Student: Which surface does this antibody Fv cover on its target, a bacterial DUF3850 domain-containing protein?

Target: MNHELKIWPQYFARVKDGTKTFEIRNNDRGFQMGDTVLLKEYVPTQVGEPGHYTGEYLARKVGYVYRAEGNSVVFSLMPLDWRVNE

Starting design: VH: QVQLVQSGAEVKKPGASVKVSCKASGYNFDIHTISWVRQAPGQGIEWMGWIFVLFDVKNYAQKVQGRVTMTTDRSTSTAYMDLRSLRSDDTAVYYCARLGGNDNSSSKSQYNKPVWGQGTTVTVSS VL: DVVMTQSPLSLPVTLGQPASISCRSSQSLVKSDGYTSLNWFQQRPGQSPRRLIYKVSNRDSGVPDRFSGSGSGTDFTLKISRVEAEDVGFYYCMQSRGGTNTFGGGTKVEIK

Predicted complex (target, then binder):
């Protein structure tokens, strides 16, 4: 399943450079291993400026999924060419 | 080997449409972006837009917004660029390309070299 | 959209001499990750474009070391330390920030 998600610039940069290898989300979308995520860089609303997408994005595959209390999930971010059964 | 093979030359009248195909082989088509550019005779290169295949996410250059549609057929690994309401200044060689340096698929893709199609000449004349 | 301005439009050069091409963007090309999305392409007569430089100064594999890129923010330069006959053709800068790609107008390099 393909998911499109907003991500703030400071976190986007860390996913891009490989230091942030995971996401924490509400499991409203039912994230499962093998799903794909499109992380769209989004500048949140600020005084005098509405929020907007920068046009930058990163695509990743959902790896390991940890189901936390309160309907939250943590999932690892894998390359798109990662094969689930490897 | 990575290859992009485009459809043949087209001659069109003003007001018509043209659809250029770009068949990819030798790599995973679904997880990459296909870009389209054009080059009018004696002119520089003009970017028209790109499509990210897996998500069907598109971005078009403002100059052609409203006249262009970019699509793909994943079953045939083929990208399409459809340009409508043709004018004589749309006469150009149209290229598809996988431009590389796109970090959207992973760190592995950061060193991909660009791959270009051979070009498709579109002539718009009355 | 970001506007890319190249100069000169035409650059006649003597074989073995250096060549320098300038590119200016209408806005900063620095992304949130600190990288600058400026590329240089070469197009030889009758051929598809070929990337020479990415992220300002990184040569693609197979690109001779006589090609170098530099610059920051909005001002960028491609240099050829000693022009060879095979270097004849057009050179383009291209930006890729913000999900758009914009090419400069091009510079024709020719042997005088």
């Amino acid at each position: 399943m393909n998911h499109e998600l907003k991500i703030w610039p400071q976190y986007f940069a860390r996913v891009k450079d490989g230091t942030k290898t995971f996401e924490i989300r509400n499991n409203d979308r039912g994230f499962q291993m093998g799903d794909t995520v499109l992380l769209k860089e989004y500048v949140p609303t600020q005084v005098g400026e509405p929020g907007h997408y920068t046009g930058e994005y990163l695509a990743r595959k959902v790896g390991y999924v940890y189901r936390a209390e309160g309907n939250s999930v943590v999932f690892s971010l894998m390359p798109l060419d990662w094969r689930v059964n490897e | 080997q990575v290859q992009l093979v485009q459809s043949g030359a087209e001659v069109k009248k003003p007001g018509a449409s043209v659809k250029v195909s770009c068949k990819a082989s030798g790599y995973n088509f679904d997880i990459h972006t296909i870009s389209w550019v054009r080059q009018a005779p004696g002119q520089g290169i003009e970017w028209m837009g790109w499509i990210f295949v897996l998500f069907d996410v598109k971005n078009y250059a403002q100059k052609v917004q409203g006249r262009v549609t970019m699509t793909t057929d994943r079953s045939t690994s083929t990208a399409y660029m459809d340009l409508r309401s043709l004018r004589s200044d749309d006469t150009a060689v149209y290229y598809c390309a996988r431009l590389g340096g796109n970090d959207n698929s992973s760190s592995k893709s950061q060193y991909n070299k660009p791959v270009w199609g051979q070009g498709t000449t579109v002539t718009v004349s009355s | 959209d970001v506007v890319m301005t190249q100069s000169p439009l035409s650059l006649p050069v003597t074989l073995g001499q250096p060549a320098s091409i300038s590119c200016r963007s209408s806005q900063s090309l620095v992304k949130s990750d600190g990288y600058t999305s400026l590329n240089w392409f070469q197009q030889r007569p009758g051929q598809s474009p070929r990337r020479l430089i990415y992220k300002v100064s990184n040569r693609d594999s197979g690109v001779p070391d006589r090609f170098s890129g530099s610059g920051s923010g909005t001002d960028f330069t491609l240099k050829i330390s000693r022009v060879e006959a095979e270097d004849v053709g057009f050179y383009y800068c291209m930006q890729s920030r913000g999900g758009t790609n914009t090419f400069g107008g091009g510079t024709k390099v020719e042997i005088k």

Tutor: It covers strands bearing Leu38, Tyr57 and Ala59, a helix carrying Lys16, and a loop around Leu80. Binder residues are marked HC (heavy chain) or LC (light chain), numbered sequentially along each chain; unmarked residues are the target's. All structures and effects here are computed predictions, untested by experiment.

Student: With the start as the reference, what does HC S106T with LC G98S do?

Tutor: HC Ser106 grazes Arg60, and the LC Gly98 backbone hydrogen-bonds to Glu56. The pair is expected to hurt. That bond survives and HC Thr106 meets Asp81, so the contacts don't explain it.

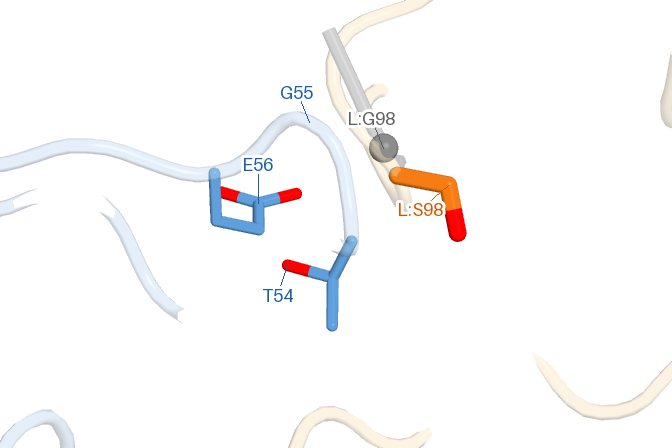
LC G98S beside Thr54, Gly55 and Glu56, with the old residue gray, the new orange and the target blue. In every panel, a dashed line is a polar contact in that particular model; some don't hold up in repeat predictions, and the text doesn't count them.

Student: And HC S105L/S106Y?

Tutor: Both serines skim Arg60, the first also Ala59. This is expected to help, and becomes the reference. HC Leu105 rests against Leu58 and Ala59 and pairs its backbone with Leu80, while HC Tyr106 covers Leu80 and Asp81. Larger side chains probably bury more surface, though neither earns separate credit.

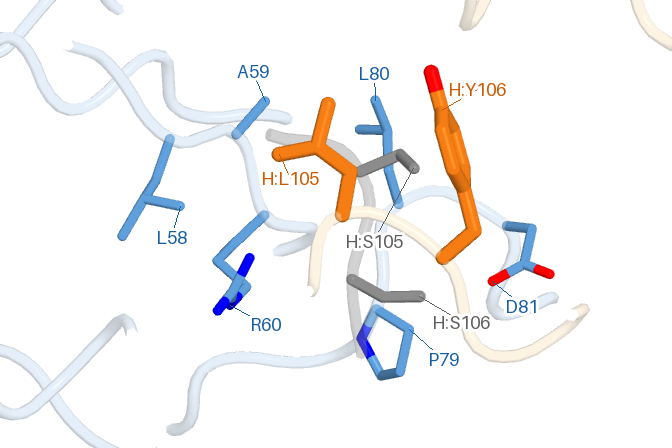
HC S105L/S106Y with Leu58, Ala59, Leu80 and Asp81.

Student: What about HC F55I with LC G99T?

Tutor: HC Phe55 spans Asn2, Thr36, Val37, Leu38 and Ala59; LC Gly99 brushes Gly55 and Glu56. The change is expected to hurt badly, leaving no reliable placement on the target. Losing the broad ring is a plausible cause.

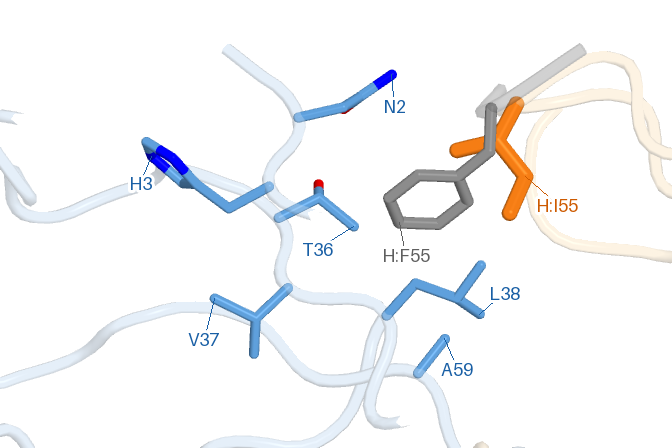
HC F55I among Asn2, Thr36, Val37 and Leu38.

Student: How does HC F52I/S107N/Y111P fare?

Tutor: HC Phe52 touches Leu38, Tyr57, Ala59 and Leu80. HC Ser107 meets Pro79 and hydrogen-bonds to Asp81, which HC Tyr111 also contacts. These mutations are expected to hurt. HC Ile52 keeps only Leu38 and Tyr57, and the other two release Asp81, suggesting a thinner interface.

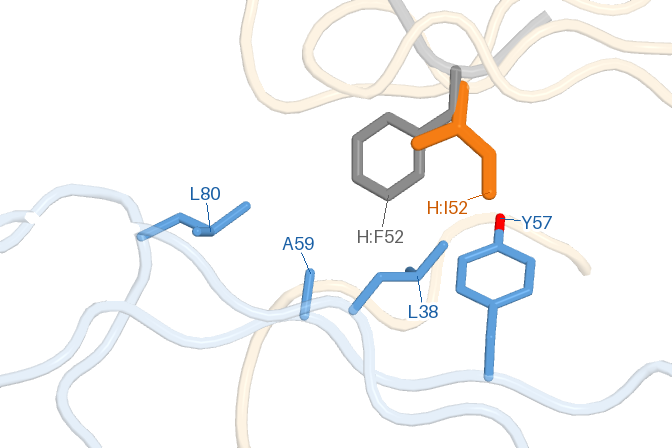
HC F52I with Leu38, Tyr57, Ala59 and Leu80.

Student: And HC T33I/F55T/N104D?

Tutor: HC Thr33 grazes Tyr57, HC Phe55 covers its strand patch, and HC Asn104 bonds to Lys16 and Arg60. Expect this to hurt greatly. HC Asp104 gains a salt bridge to Lys16 but nears the like-charged Glu56, and HC Thr55 retains only Asn2. Lost packing probably contributes.

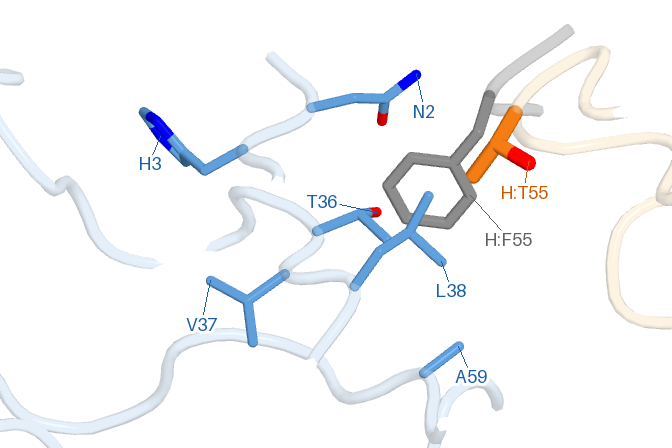
HC F55T beside Asn2, Thr36 and Leu38.

Student: What of HC I31L/G101D with LC Y35D?

Tutor: HC Ile31 lies against Leu80 and Asp81; the others lack steady contacts. Together they are expected to hurt. LC Asp35 forms a salt bridge with Lys16, but HC Asn102 and HC Asn104 lose bonds to the target backbone, perhaps outweighing it.

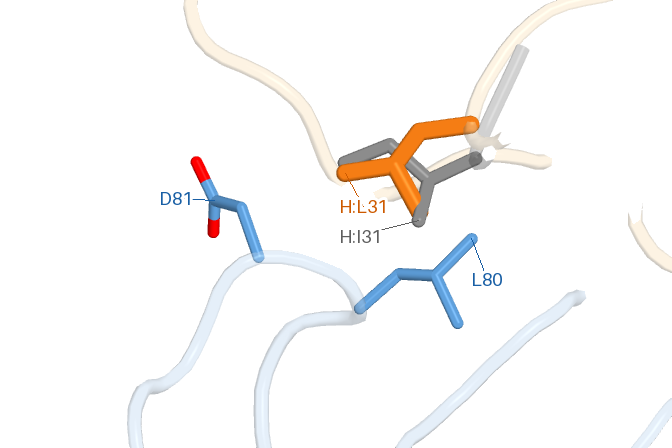
HC I31L beside Leu80 and Asp81.

Student: And HC V57L/Y111F with LC G99P?

Tutor: HC Val57 hardly reaches Glu4 and Leu38, HC Tyr111 contacts Asp81, and LC Gly99 skims Gly55 and Glu56. This design is expected to hurt severely. HC Leu57 reaches Tyr57, but light-chain hydrogen bonds to Glu41 and Glu56 vanish. Proline may distort its loop.

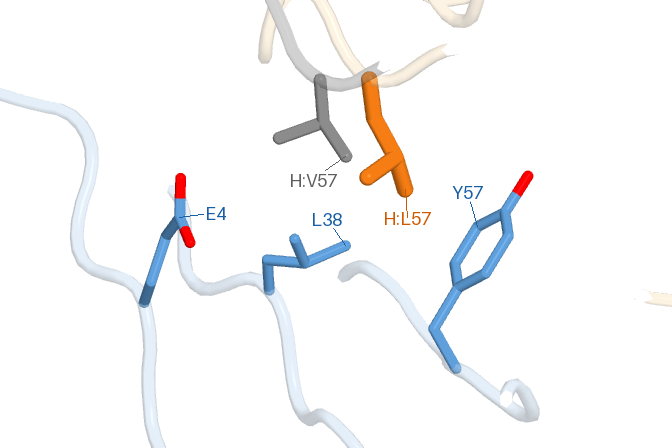
HC V57L with Glu4, Leu38 and Tyr57.

Student: What happens with HC W50Y/V57R/K108Q?

Tutor: HC Trp50 leans on Tyr57, HC Val57 makes little contact, and the HC Lys108 backbone bonds to Asp81. The combination is expected to hurt. HC Tyr50 only grazes Tyr57, HC Gln108 loses its bond, and HC Arg57 meets Tyr57 but approaches Lys40, possibly causing repulsion.

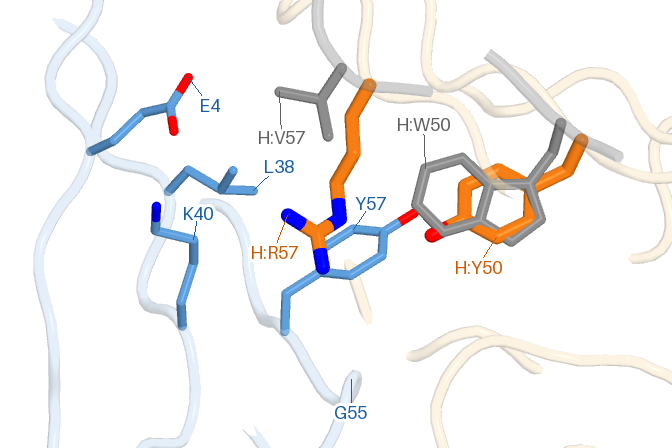
HC W50Y/V57R near Leu38, Lys40 and Tyr57.

Student: And HC L54F/V57I/L105F?

Tutor: HC Leu54 touches Asn2 and Thr36, its backbone bonding to Asn2. HC Val57 brushes Leu38, and HC Leu105 covers Leu58 and Ala59. The set is expected to hurt considerably. Packing extends, yet the Asn2 bond disappears, as does HC Asn102's to Tyr57. Extra bulk may displace the loops.

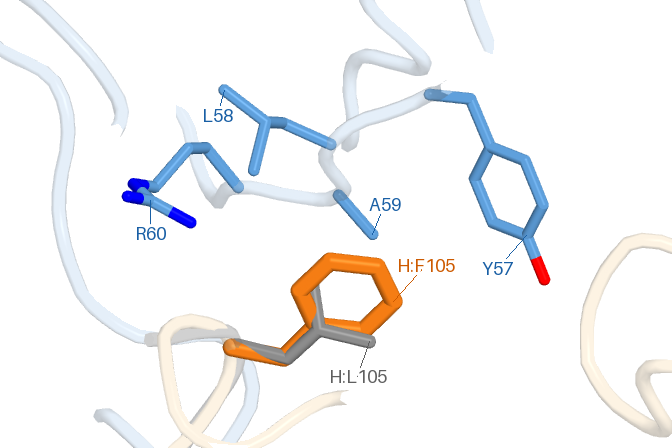
HC L105F against Tyr57, Leu58 and Ala59.

Student: What about HC I31Y/L54D with LC G98L?

Tutor: HC Ile31 contacts Leu80 and Asp81, HC Leu54 contacts Asn2 and Thr36, and LC Gly98 bonds to Glu56. These are expected to hurt sharply, and no dependable complex emerges. Burying aspartate's charge could be costly, though no mutation is isolated.

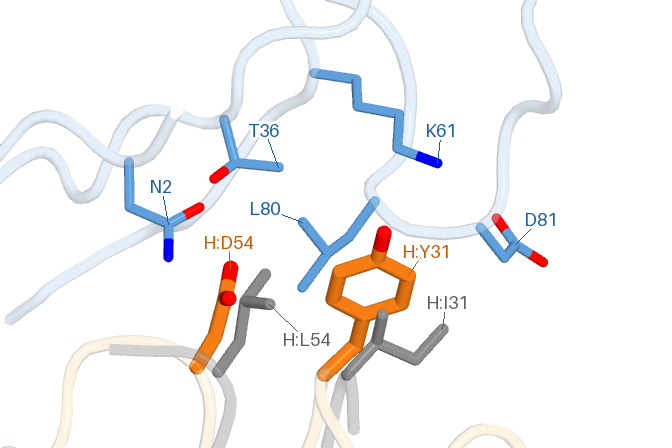
HC I31Y/L54D laid onto the reference pose, near Asn2, Thr36 and Leu80.

Student: And HC F52Y with LC K31Q?

Tutor: HC Phe52 sits among Leu38, Tyr57, Ala59 and Leu80; LC Lys31 pairs with Glu56, although near Lys16. This is expected to hurt substantially. HC Tyr52 loses Leu80, and LC Gln31 hydrogen-bonds to Lys16 and Glu56. Losing the salt bridge and several HC CDR3 hydrogen bonds may explain it.

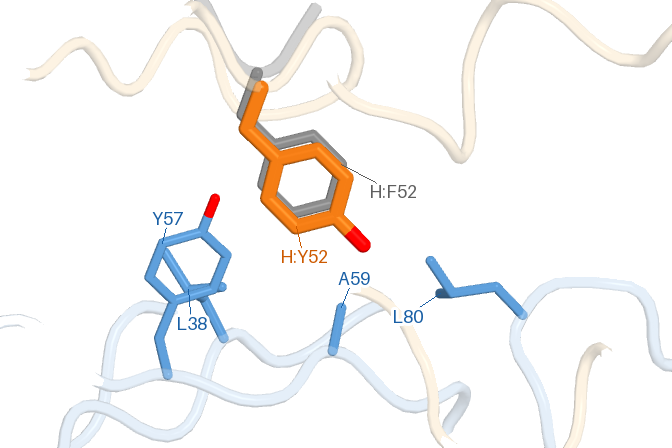
HC F52Y among Leu38, Tyr57, Ala59 and Leu80.

Student: How about HC I31Y with LC R97K?

Tutor: HC Ile31 rests on Leu80 and Asp81, while LC Arg97 grazes Glu56. The pair is expected to help, and joins the reference. HC Tyr31 keeps that packing and hydrogen-bonds to the Leu80 backbone, and HC Asp103 gains a salt bridge to Lys16. LC Lys97 remains peripheral, so tyrosine seems the likelier contributor.

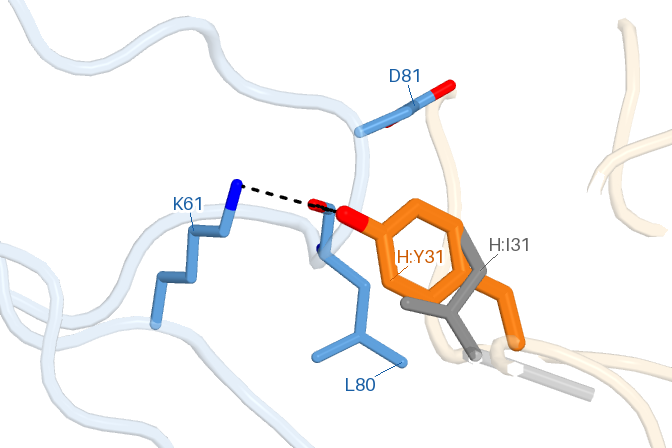
HC I31Y with Lys61, Leu80 and Asp81.

Student: And HC T33V/L54K?

Tutor: HC Thr33 now hydrogen-bonds to Tyr57; HC Leu54 bonds to Asn2 and touches Thr36 and Leu80. Replacing both is expected to hurt greatly, with no trustworthy pose. Valine lacks the hydroxyl, and lysine presumably suits that snug site poorly.

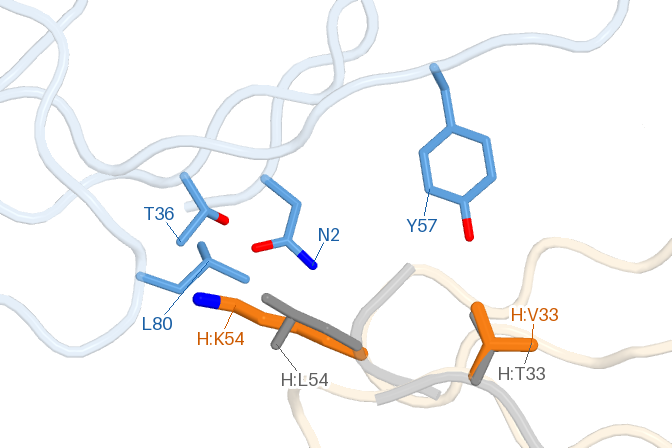
HC T33V/L54K laid onto the reference pose, near Thr36, Tyr57 and Leu80.

Student: What does HC N104F with LC G98R do?

Tutor: HC Asn104 hydrogen-bonds to Ala59, Arg60 and Leu80, and LC Gly98 to Glu56. The mutations are expected to hurt badly. LC Arg98 keeps its bond, but HC Phe104 shifts onto Tyr57 and Leu58, giving up Ala59 and Leu80. Packing apparently cannot replace that polar network.

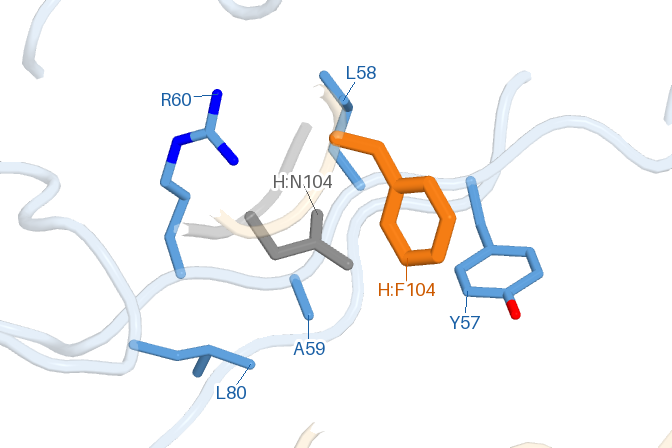
HC N104F with Tyr57, Leu58, Ala59, Arg60 and Leu80.

Student: And HC V57L/Y106S with LC S32I?

Tutor: HC Val57 skims Glu4 and Leu38, HC Tyr106 touches Pro79 and Asp81, and LC Ser32 bonds to Glu41. This design is expected to help, becoming the reference. HC Leu57 reaches Leu38 and Tyr57, the restored HC Ser106 adds a hydrogen bond to Asp81, and LC Ile32 meets Pro9. Any could contribute; HC V57L's earlier setback may reflect its companions.

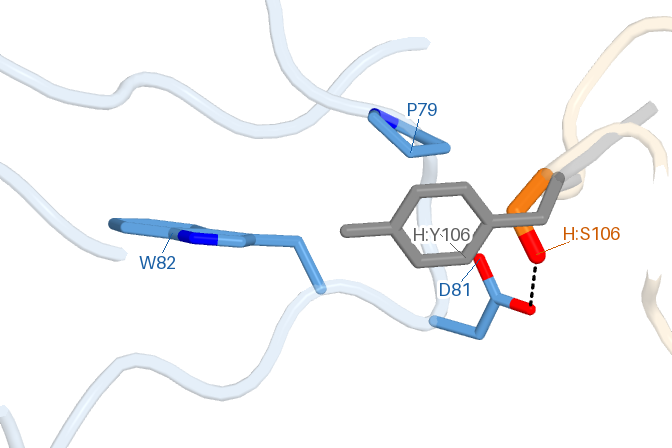
HC Y106S beside Pro79, Asp81 and Trp82.

Student: Which design is best overall?

Tutor: That one, carrying HC I31Y/V57L/S105L and LC S32I/R97K. Together they are expected to help greatly over the start, with a confidently modelled interface.

Final design: VH: QVQLVQSGAEVKKPGASVKVSCKASGYNFDYHTISWVRQAPGQGIEWMGWIFVLFDLKNYAQKVQGRVTMTTDRSTSTAYMDLRSLRSDDTAVYYCARLGGNDNLSSKSQYNKPVWGQGTTVTVSS VL: DVVMTQSPLSLPVTLGQPASISCRSSQSLVKIDGYTSLNWFQQRPGQSPRRLIYKVSNRDSGVPDRFSGSGSGTDFTLKISRVEAEDVGFYYCMQSKGGTNTFGGGTKVEIK

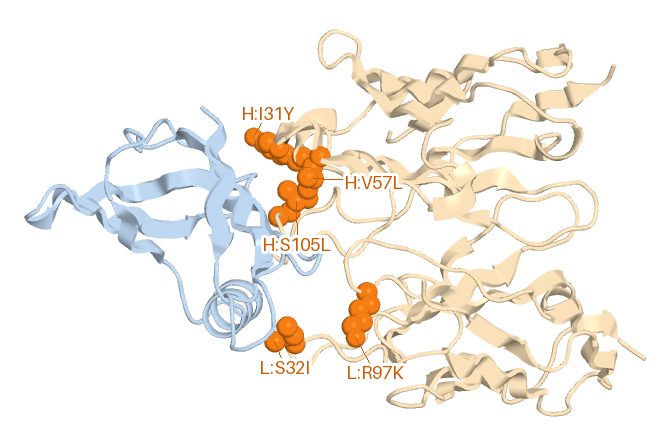
The final complex, target pale blue and binder pale orange, with side chains differing from the start as orange spheres.

Student: So what does this target want?

Tutor: The predictions favor hydrophobic cover over the strands from HC Trp50, Phe52, Leu54, Phe55 and Leu57, all in that chain's CDR2. Around Leu80 and Asp81, they favor packing mixed with hydrogen bonds, from HC Tyr31, HC Asn104, HC Leu105 and HC Ser106. Acidic HC Asp103 and LC Asp33 complement Lys16, while LC Lys31 complements Glu56.

Because the mutations come in groups, the cautions are tentative: avoid shrinking the HC CDR2 aromatics, placing charge at HC position 54, or replacing HC Asn104, LC Gly98 or LC Gly99.